# Shaping a helical minibinder to a bacterial DUF4143 domain

The site on this bacterial DUF4143 domain-containing protein posed a problem of mixed chemistry. A phenylalanine, methionines and a valine lay among asparagines and glutamates, next to a glycine-rich loop. A binder had to cover the greasy parts without stranding polar groups away from water. All structures and changes in binding described here came from computation, not from experiment.

Target sequence: MGIENFNNLLAHPVVGGSWEGFVIENIMSVAPARMQPYFYRSAGGAEADLILEFADGKKWAIEIKRNSAPSLSKGFYIACEDIQPDKRFVIYSGKDTFPMGDGVIATSLNAVMEEIMNY

Starting binder, 70 residues: DSILFRFFERYREFLKFLRENGEDVRRARRAYLEFLSKVQNADEEEQEKIYEEFEKKMEELVEEIKRRRA

Predicted structure:
């Protein structure tokens, strides 16, 4: 029982010029009321760049990659086991949407923003 | 990169203008998403052209609103 779901409640770092910052800012620009963003890290090696928690308690786990050939990290897998998110995404620089295994969908920032707007 | 942030910052300025004038933001948001898709998949030269097109479209919307309120 040593795993913490939150190391911080979020003030998301906005780093000008970074891909991660750009992705997070855009996601927040379409966020529904009461959606809460946070990052996740645990002593067990879990790492997720972005967790979205919606008002109904559902959670999406999102990994943010710059390259066009995304891969799953062990830390993200561990975070998903801890959190049991309802949706799992890797946002990368390409435009195509494809499954990566373990319920993870690689897709574009635009596509995730559309999903959020349709929530 | 700096053009992506310029693009987002310019969009936020448009949203602020729309909200201050009680206007619906959905048209601007849809336009932003269309241009965002294009700019992310373009090389640097094309990105500047796409940004100029986006800015022109948003300026046209702003001028439309100003004419209505004049």
């Amino acid at each position: 029982m040593g795993i913490e779901n939150f190391n911080n409640l979020l003030a998301h770092p906005v780093v000008g010029g970074s891909w991660e910052g750009f992705v997070i800012e855009n996601i927040m620009s379409v966020a529904p009321a009461r959606m809460q963003p946070y990052f996740y890290r645990s002593a067990g090696g879990a790492e997720a760049d972005l967790i979205l928690e919606f008002a109904d308690g559902k959670k999406w786990a999102i990994e943010i990659k710059r390259n066009s050939a995304p891969s799953l990290s062990k830390g993200f897998y561990i975070a998903c086991e801890d959190i049991q998110p309802d949706k799992r995404f890797v946002i990368y620089s390409g435009k195509d949407t494809f499954p990566m295994g373990d319920g993870v969908i690689a897709t574009s920032l635009n596509a995730v923003m559309e999903e959020i707007m349709n929530y | 990169d700096s053009i992506l942030f310029r693009f987002f910052e310019r969009y936020r300025e448009f949203l602020k203008f729309l909200r201050e004038n009680g206007e619906d933001v959905r048209r601007a948001r849809r336009a932003y998403l269309e241009f965002l898709s294009k700019v992310q998949n373009a090389d640097e030269e094309e990105q500047e052209k796409i940004y100029e097109e986006f800015e022109k479209k948003m300026e046209e919307l702003v001028e439309e609103i100003k004419r209505r309120r004049a």

The binder met the site mainly with two helices. The first laid L4, F5 and F8 around the target's F22, while the second ran from the target's V30 and M117 toward its K95. Each mutant was built on the running best and compared with it.

Mutant 1. R29K and L33I, both in the second helix, were predicted to be helpful. Lysine kept arginine's contact with target V30 and M117. Isoleucine gave up a backbone hydrogen bond to target N110 and sat against N110, M113 and E114. Binder R26 and R30 reached target M117, and R30 bonded to target N118, although binder D1 lost its salt bridge to target R66. The second helix may have seated better, and the pair became the running best.

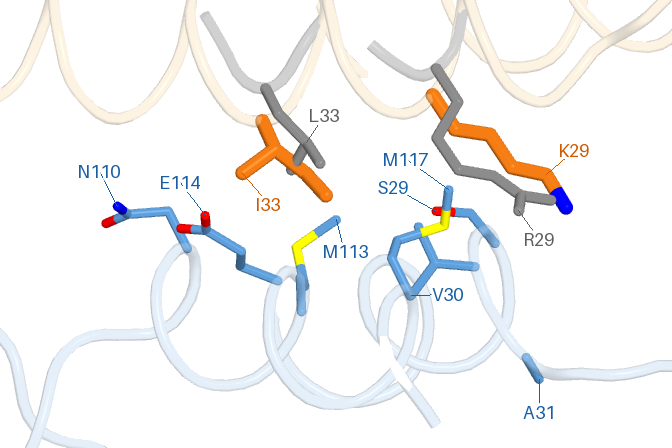
L33I and R29K near target V30, N110, M113 and M117, with old side chains gray, new ones orange and target residues blue. These views use one predicted model apiece and draw its polar contacts as dashes; some don't hold up in repeat predictions, and the text doesn't count them.

Mutant 2. Y11Q with S37L underperformed in silico. Tyrosine, in the first helix, had grazed target S29, whereas glutamine found no lasting partner. Leucine pressed more closely on target N110 than serine had, but binder F8 left target S29 and binder Q40 lost a hydrogen bond to the target's S93 backbone. Extra bulk against a polar amide apparently did not repay those losses.

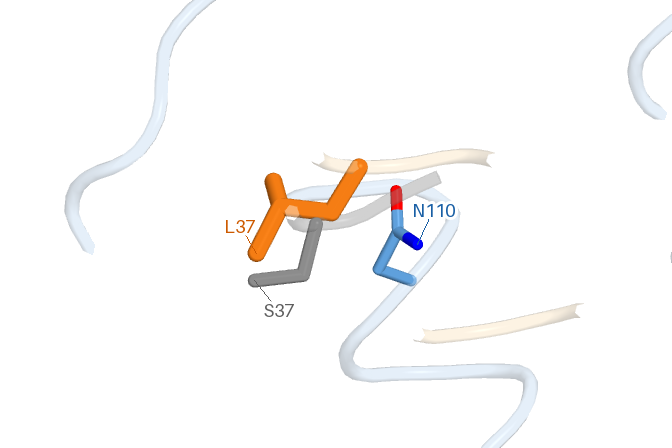
S37L beside target N110.

Mutant 3. L4D and I33N were expected to hurt badly. The model could no longer place the binder reliably, so the new contacts were unknown. Leucine had covered target F22, and isoleucine had lain against target M113. Polar side chains are costly to bury against such groups, so either replacement could have been responsible.

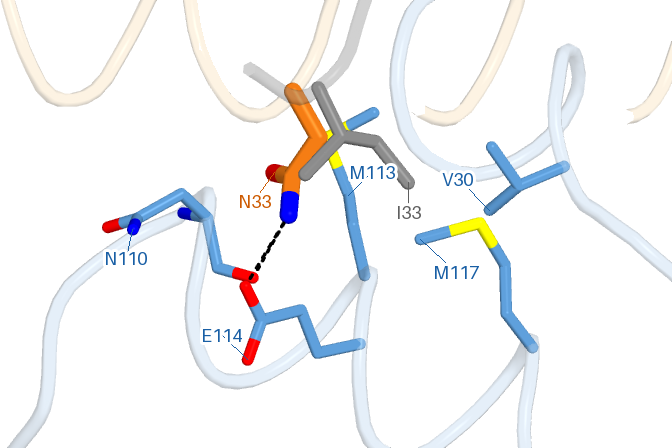
I33N with target N110, M113, E114 and M117.

Mutant 4. F5Y and Q40M outperformed the running best by a wide margin in silico. Tyrosine kept the ring against target G17 and F22 and added hydrogen bonds to the backbone of target S18 and F22, presumably through its hydroxyl. Methionine traded glutamine's bonds to the target's S93 and G94 backbone for nonpolar contact with target L109, which binder L36 now reached too. Binder Y11 also bonded to target S29. Both replacements suited their surroundings, their shares could not be separated, and both were carried forward.

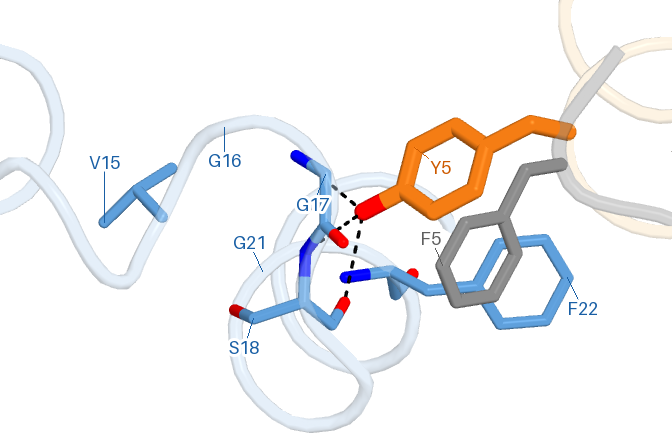
F5Y beside target G17, S18 and F22.

Mutant 5. R26E with Y32G was predicted to be very harmful. No dependable binding geometry emerged. Binder R26 had only brushed target M117, but Y32 had hydrogen-bonded to target N26 and rested on M113. Glycine offered neither function and tends to loosen helices, making it the likelier culprit.

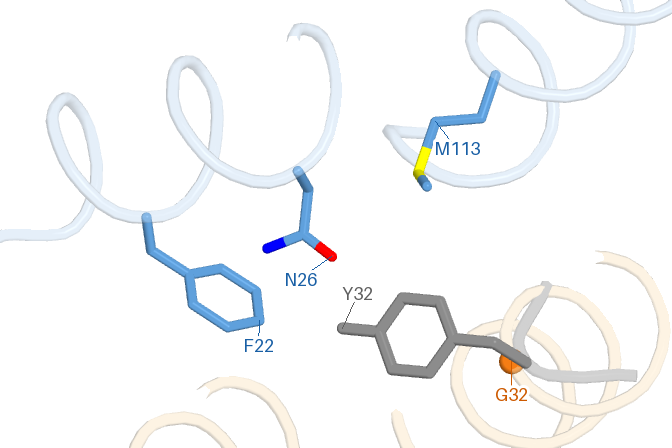
Y32G, overlaid on the earlier pose, with target F22, N26 and M113.

Mutant 6. F8V and R26V fell far behind in silico. The phenylalanine had spanned target E25, N26 and S29, while the shorter valine reached only F22 and N26. Binder position 26 remained marginal to target M117, and binder L36 slipped off target L109. Losing the broad ring probably mattered most.

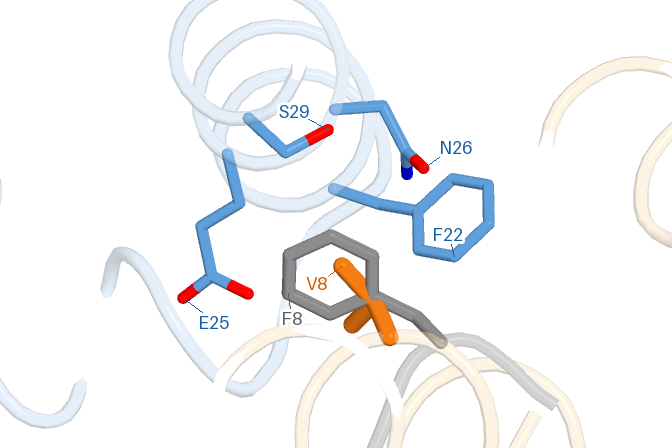
F8V facing target F22, E25, N26 and S29.

Mutant 7. D1N and K29R were expected to hurt considerably. Asparagine, at the binder's tip, merely skimmed target G17. The restored arginine still lay on target V30 and M117 and added a bond to the backbone of target S29. However, binder Y11 lost its hold on that serine, and binder L36 left target M113. Arginine may have gained its bond at its neighbors' expense.

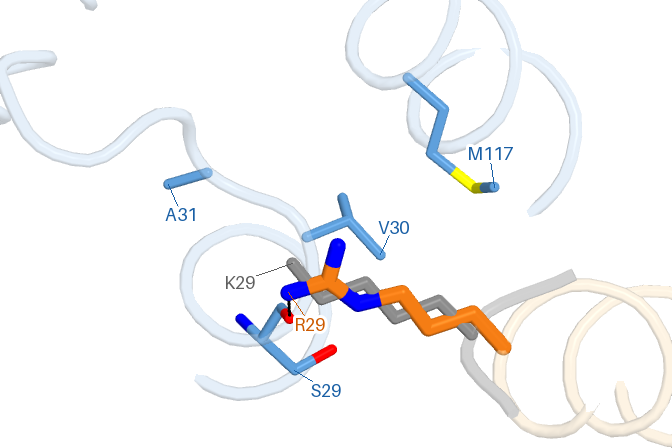
K29R near target S29, V30 and M117.

Mutant 8. S2I plus S37E was predicted to be strongly harmful. Binder position 2 had no persistent target contact before or after, and glutamate made only glancing contact with target N110, where serine had sat snugly. A larger, charged side chain may fit poorly there, but the contacts did not explain so large a drop.

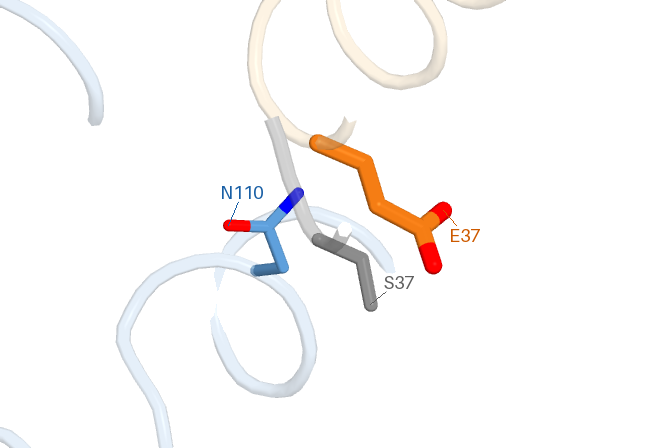
S37E next to target N110.

Mutant 9. Y32Q and N41E underperformed severely in silico. The binder's placement became uncertain. Glutamine could in principle still bond to target N26, but it lacked the ring that had covered M113. Binder N41 had touched target K95, and any attraction between that lysine and the new glutamate was not enough to rescue the pair.

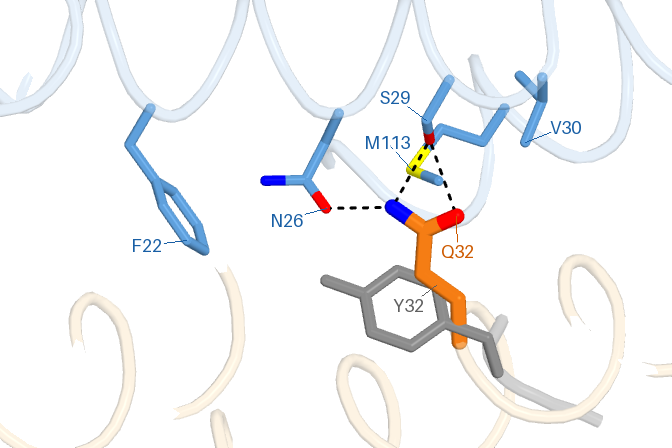
Y32Q with target F22, N26 and M113.

Mutant 10. D1Q and M40I were predicted to be harmless, though no improvement. Glutamine just grazed target G17, and isoleucine took over methionine's contact with target L109. That spot seemed to accept nonpolar side chains of different shapes. The running best kept D1 and M40.

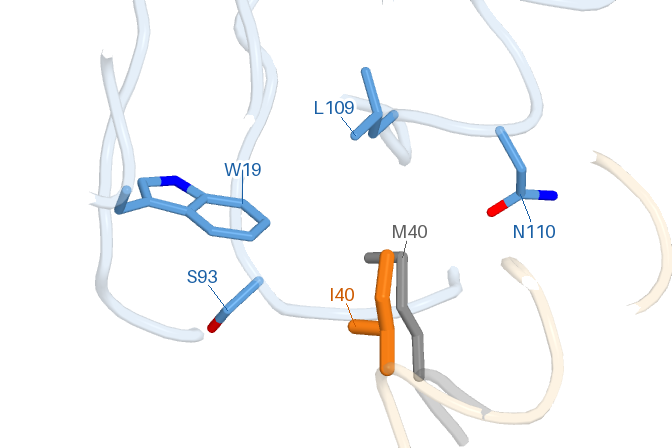
M40I beside target L109 and N110.

Mutant 11. F8T with L36V was expected to hurt greatly. The complex could not be modelled with confidence. Binder F8 had covered target E25, N26 and S29, and L36 had bridged target F22, L109 and M113. Both replacements were shorter and beta-branched, which probably left gaps and may have weakened both helices.

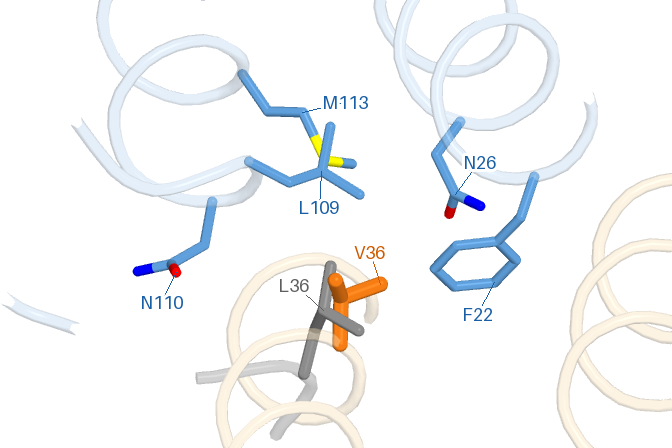
L36V among target F22, L109 and M113.

Mutant 12. K29V and I33N did far worse in silico. Valine retained the contacts with target V30 and M117. Asparagine stayed by target N110, with a backbone hydrogen bond, but abandoned M113, and binder L36 lost both target L109 and M113. The new bond looked like poor compensation for uncovering the nonpolar patch.

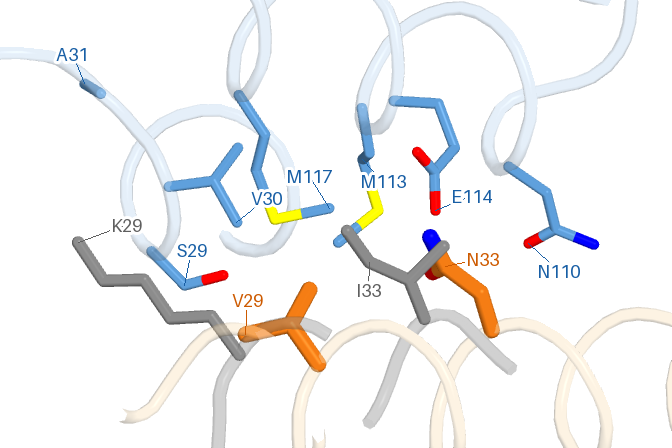
I33N and K29V near target V30, N110, M113 and M117.

Mutant 13. K29F and I33R were predicted to be highly harmful. The binder shifted, with phenylalanine leaving target V30 for M113, E114 and M117. Arginine formed a salt bridge with target E114 but no longer covered M113. Binder Y32 also lost target M113, and binder L36 lost target L109. The bulkier pair seemed to pry the helix from its seat.

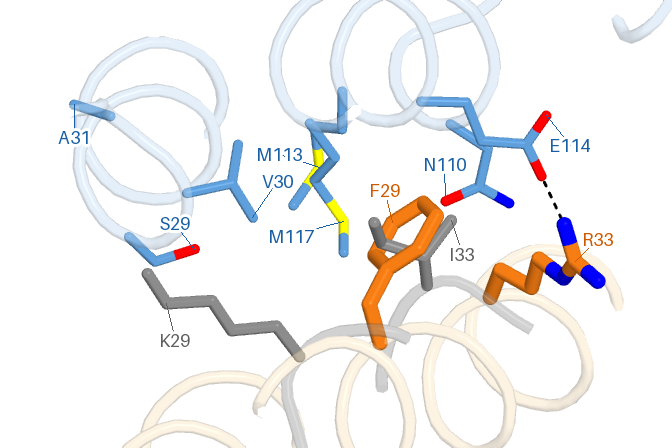
K29F and I33R with target V30, M113, E114 and M117.

Mutant 14. R30L with Y32H underperformed heavily in silico. Leucine preserved the contact with target M117. Histidine kept the hydrogen bond to target N26 but no longer nestled against N26 or M113, and binder Y11 lost its bond to target S29. This suggested that tyrosine's larger ring mattered as well as its hydroxyl.

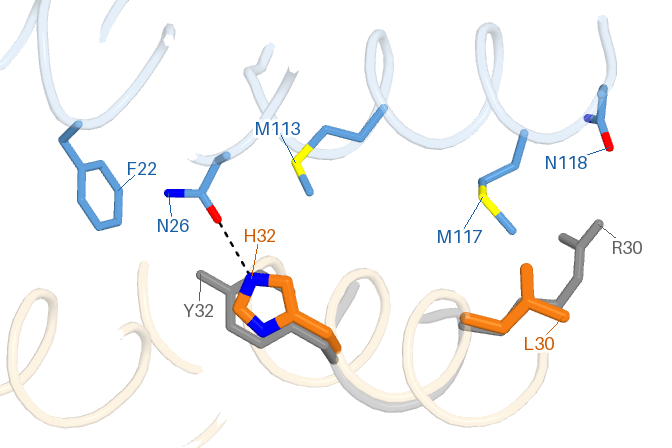
Y32H and R30L near target N26, M113 and M117.

Mutant 15. A31L and S37G were expected to help. Binder position 31 stayed clear of the target, and glycine had less contact with target N110 than serine had. Yet binder L36 and M40 now reached that asparagine, and binder I33 reached target M117. Removing a side chain may have let the helix settle closer, although an indirect effect of the leucine was also possible. This mutant became the running best.

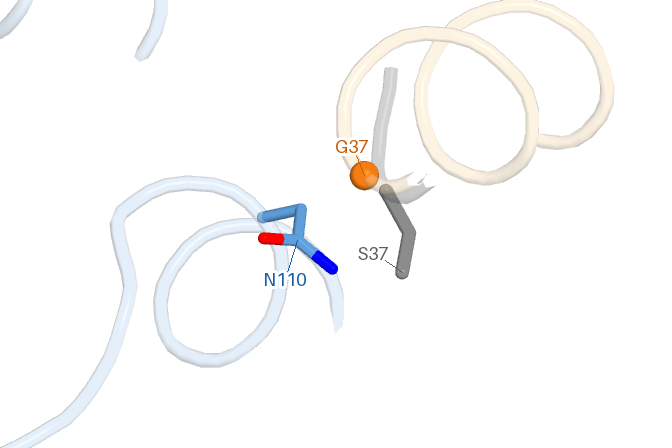
S37G opposite target N110.

Mutant 16. L4M and R19K, both in the first helix, were predicted to be neutral. Methionine covered target F22 as leucine had, and lysine lost only arginine's faint touch on target S29. Binder M40 let go of target N110 at no evident cost. Neither replacement was kept.

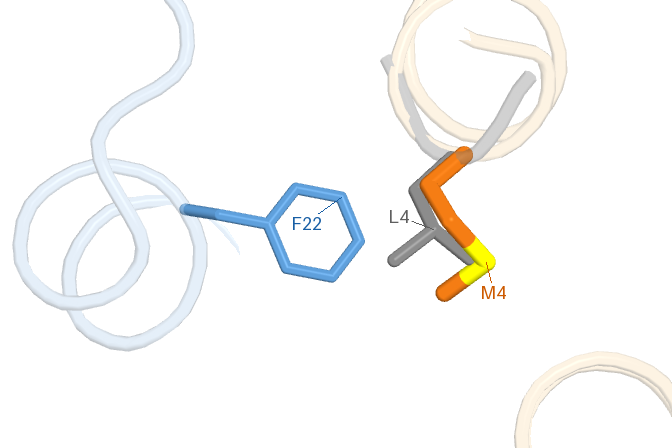
L4M against target F22.

Mutant 17. R26D plus L36K was expected to hurt sharply. Aspartate, like arginine, hardly met target M117. Lysine retained target F22 but lost leucine's contacts with L109, N110 and M113, while binder Y5 lost target G16, G17 and its bond to the F22 backbone. A charge in this greasy hollow probably disturbed both helices.

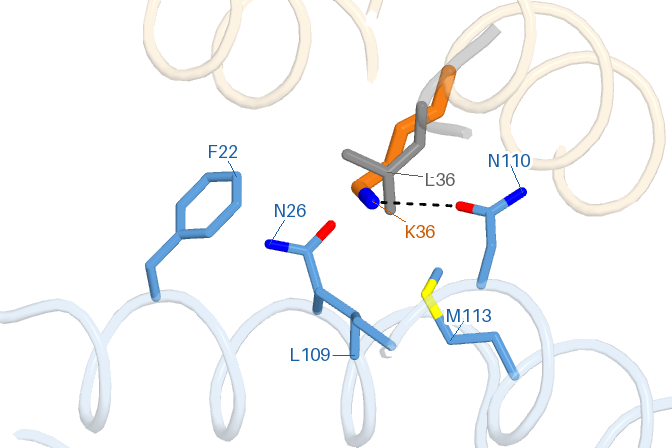
L36K among target F22, L109, N110 and M113.

Mutant 18. L4F with R12L performed about as well as the running best in silico. Phenylalanine also rested on target F22, again suggesting that binder position 4 needed nonpolar surface more than a particular shape. Position 12 merely swapped a slight touch on target E25 for one on S29. The running best stood.

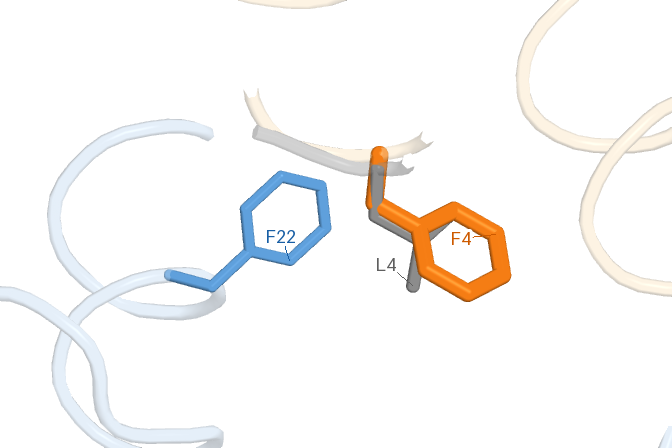
L4F against target F22.

Mutant 19. Y11N and I33N were predicted to be very harmful. At binder position 11, asparagine lost both tyrosine's hydrogen bond and its close contact with target S29. At position 33, it bonded to the target's N110 backbone and still touched M113 and M117, but plausibly made a poorer partner for methionines. Binder F8 also left target F22, and binder K29 left target M117.

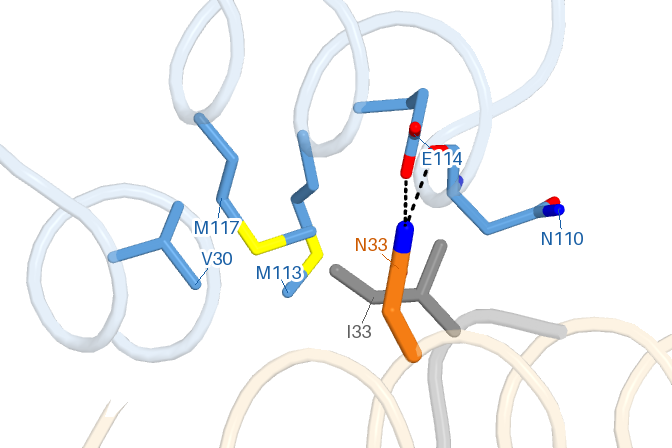
I33N beside target N110, M113 and M117.

The overall best was mutant 15, which carried F5Y, R29K, A31L, L33I, S37G and Q40M. It had a confidently modelled interface and was predicted to bind far better than the start.

Final binder: DSILYRFFERYREFLKFLRENGEDVRRAKRLYIEFLGKVMNADEEEQEKIYEEFEKKMEELVEEIKRRRA

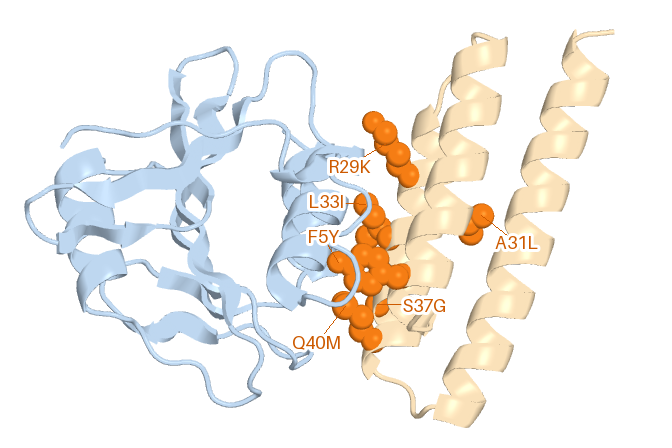
The final complex, with the target pale blue, the binder pale orange and side chains changed from the start as orange spheres.

Because replacements came in pairs, preferences at single positions remained inferences. On the binder's first helix, the predictions favored a nonpolar residue at 4 against target F22, tyrosine at 5 to bond with the target's backbone, a broad ring at 8, and tyrosine at 11 beside target S29.

On the second helix, they favored lysine at 29 by target V30, and tyrosine at 32 to bond with target N26 while covering M113. Isoleucine at 33, leucine at 36 and methionine or isoleucine at 40 covered the patch around target L109, M113 and M117, with glycine at 37 leaving room for target N110.

The predictions disfavored shrinking the binder's rings at 8, 11 and 32, adding bulk at 37, and placing polar or charged groups at 4, 33 or 36. New hydrogen bonds and salt bridges were expected to pay only when the nonpolar contacts around them survived.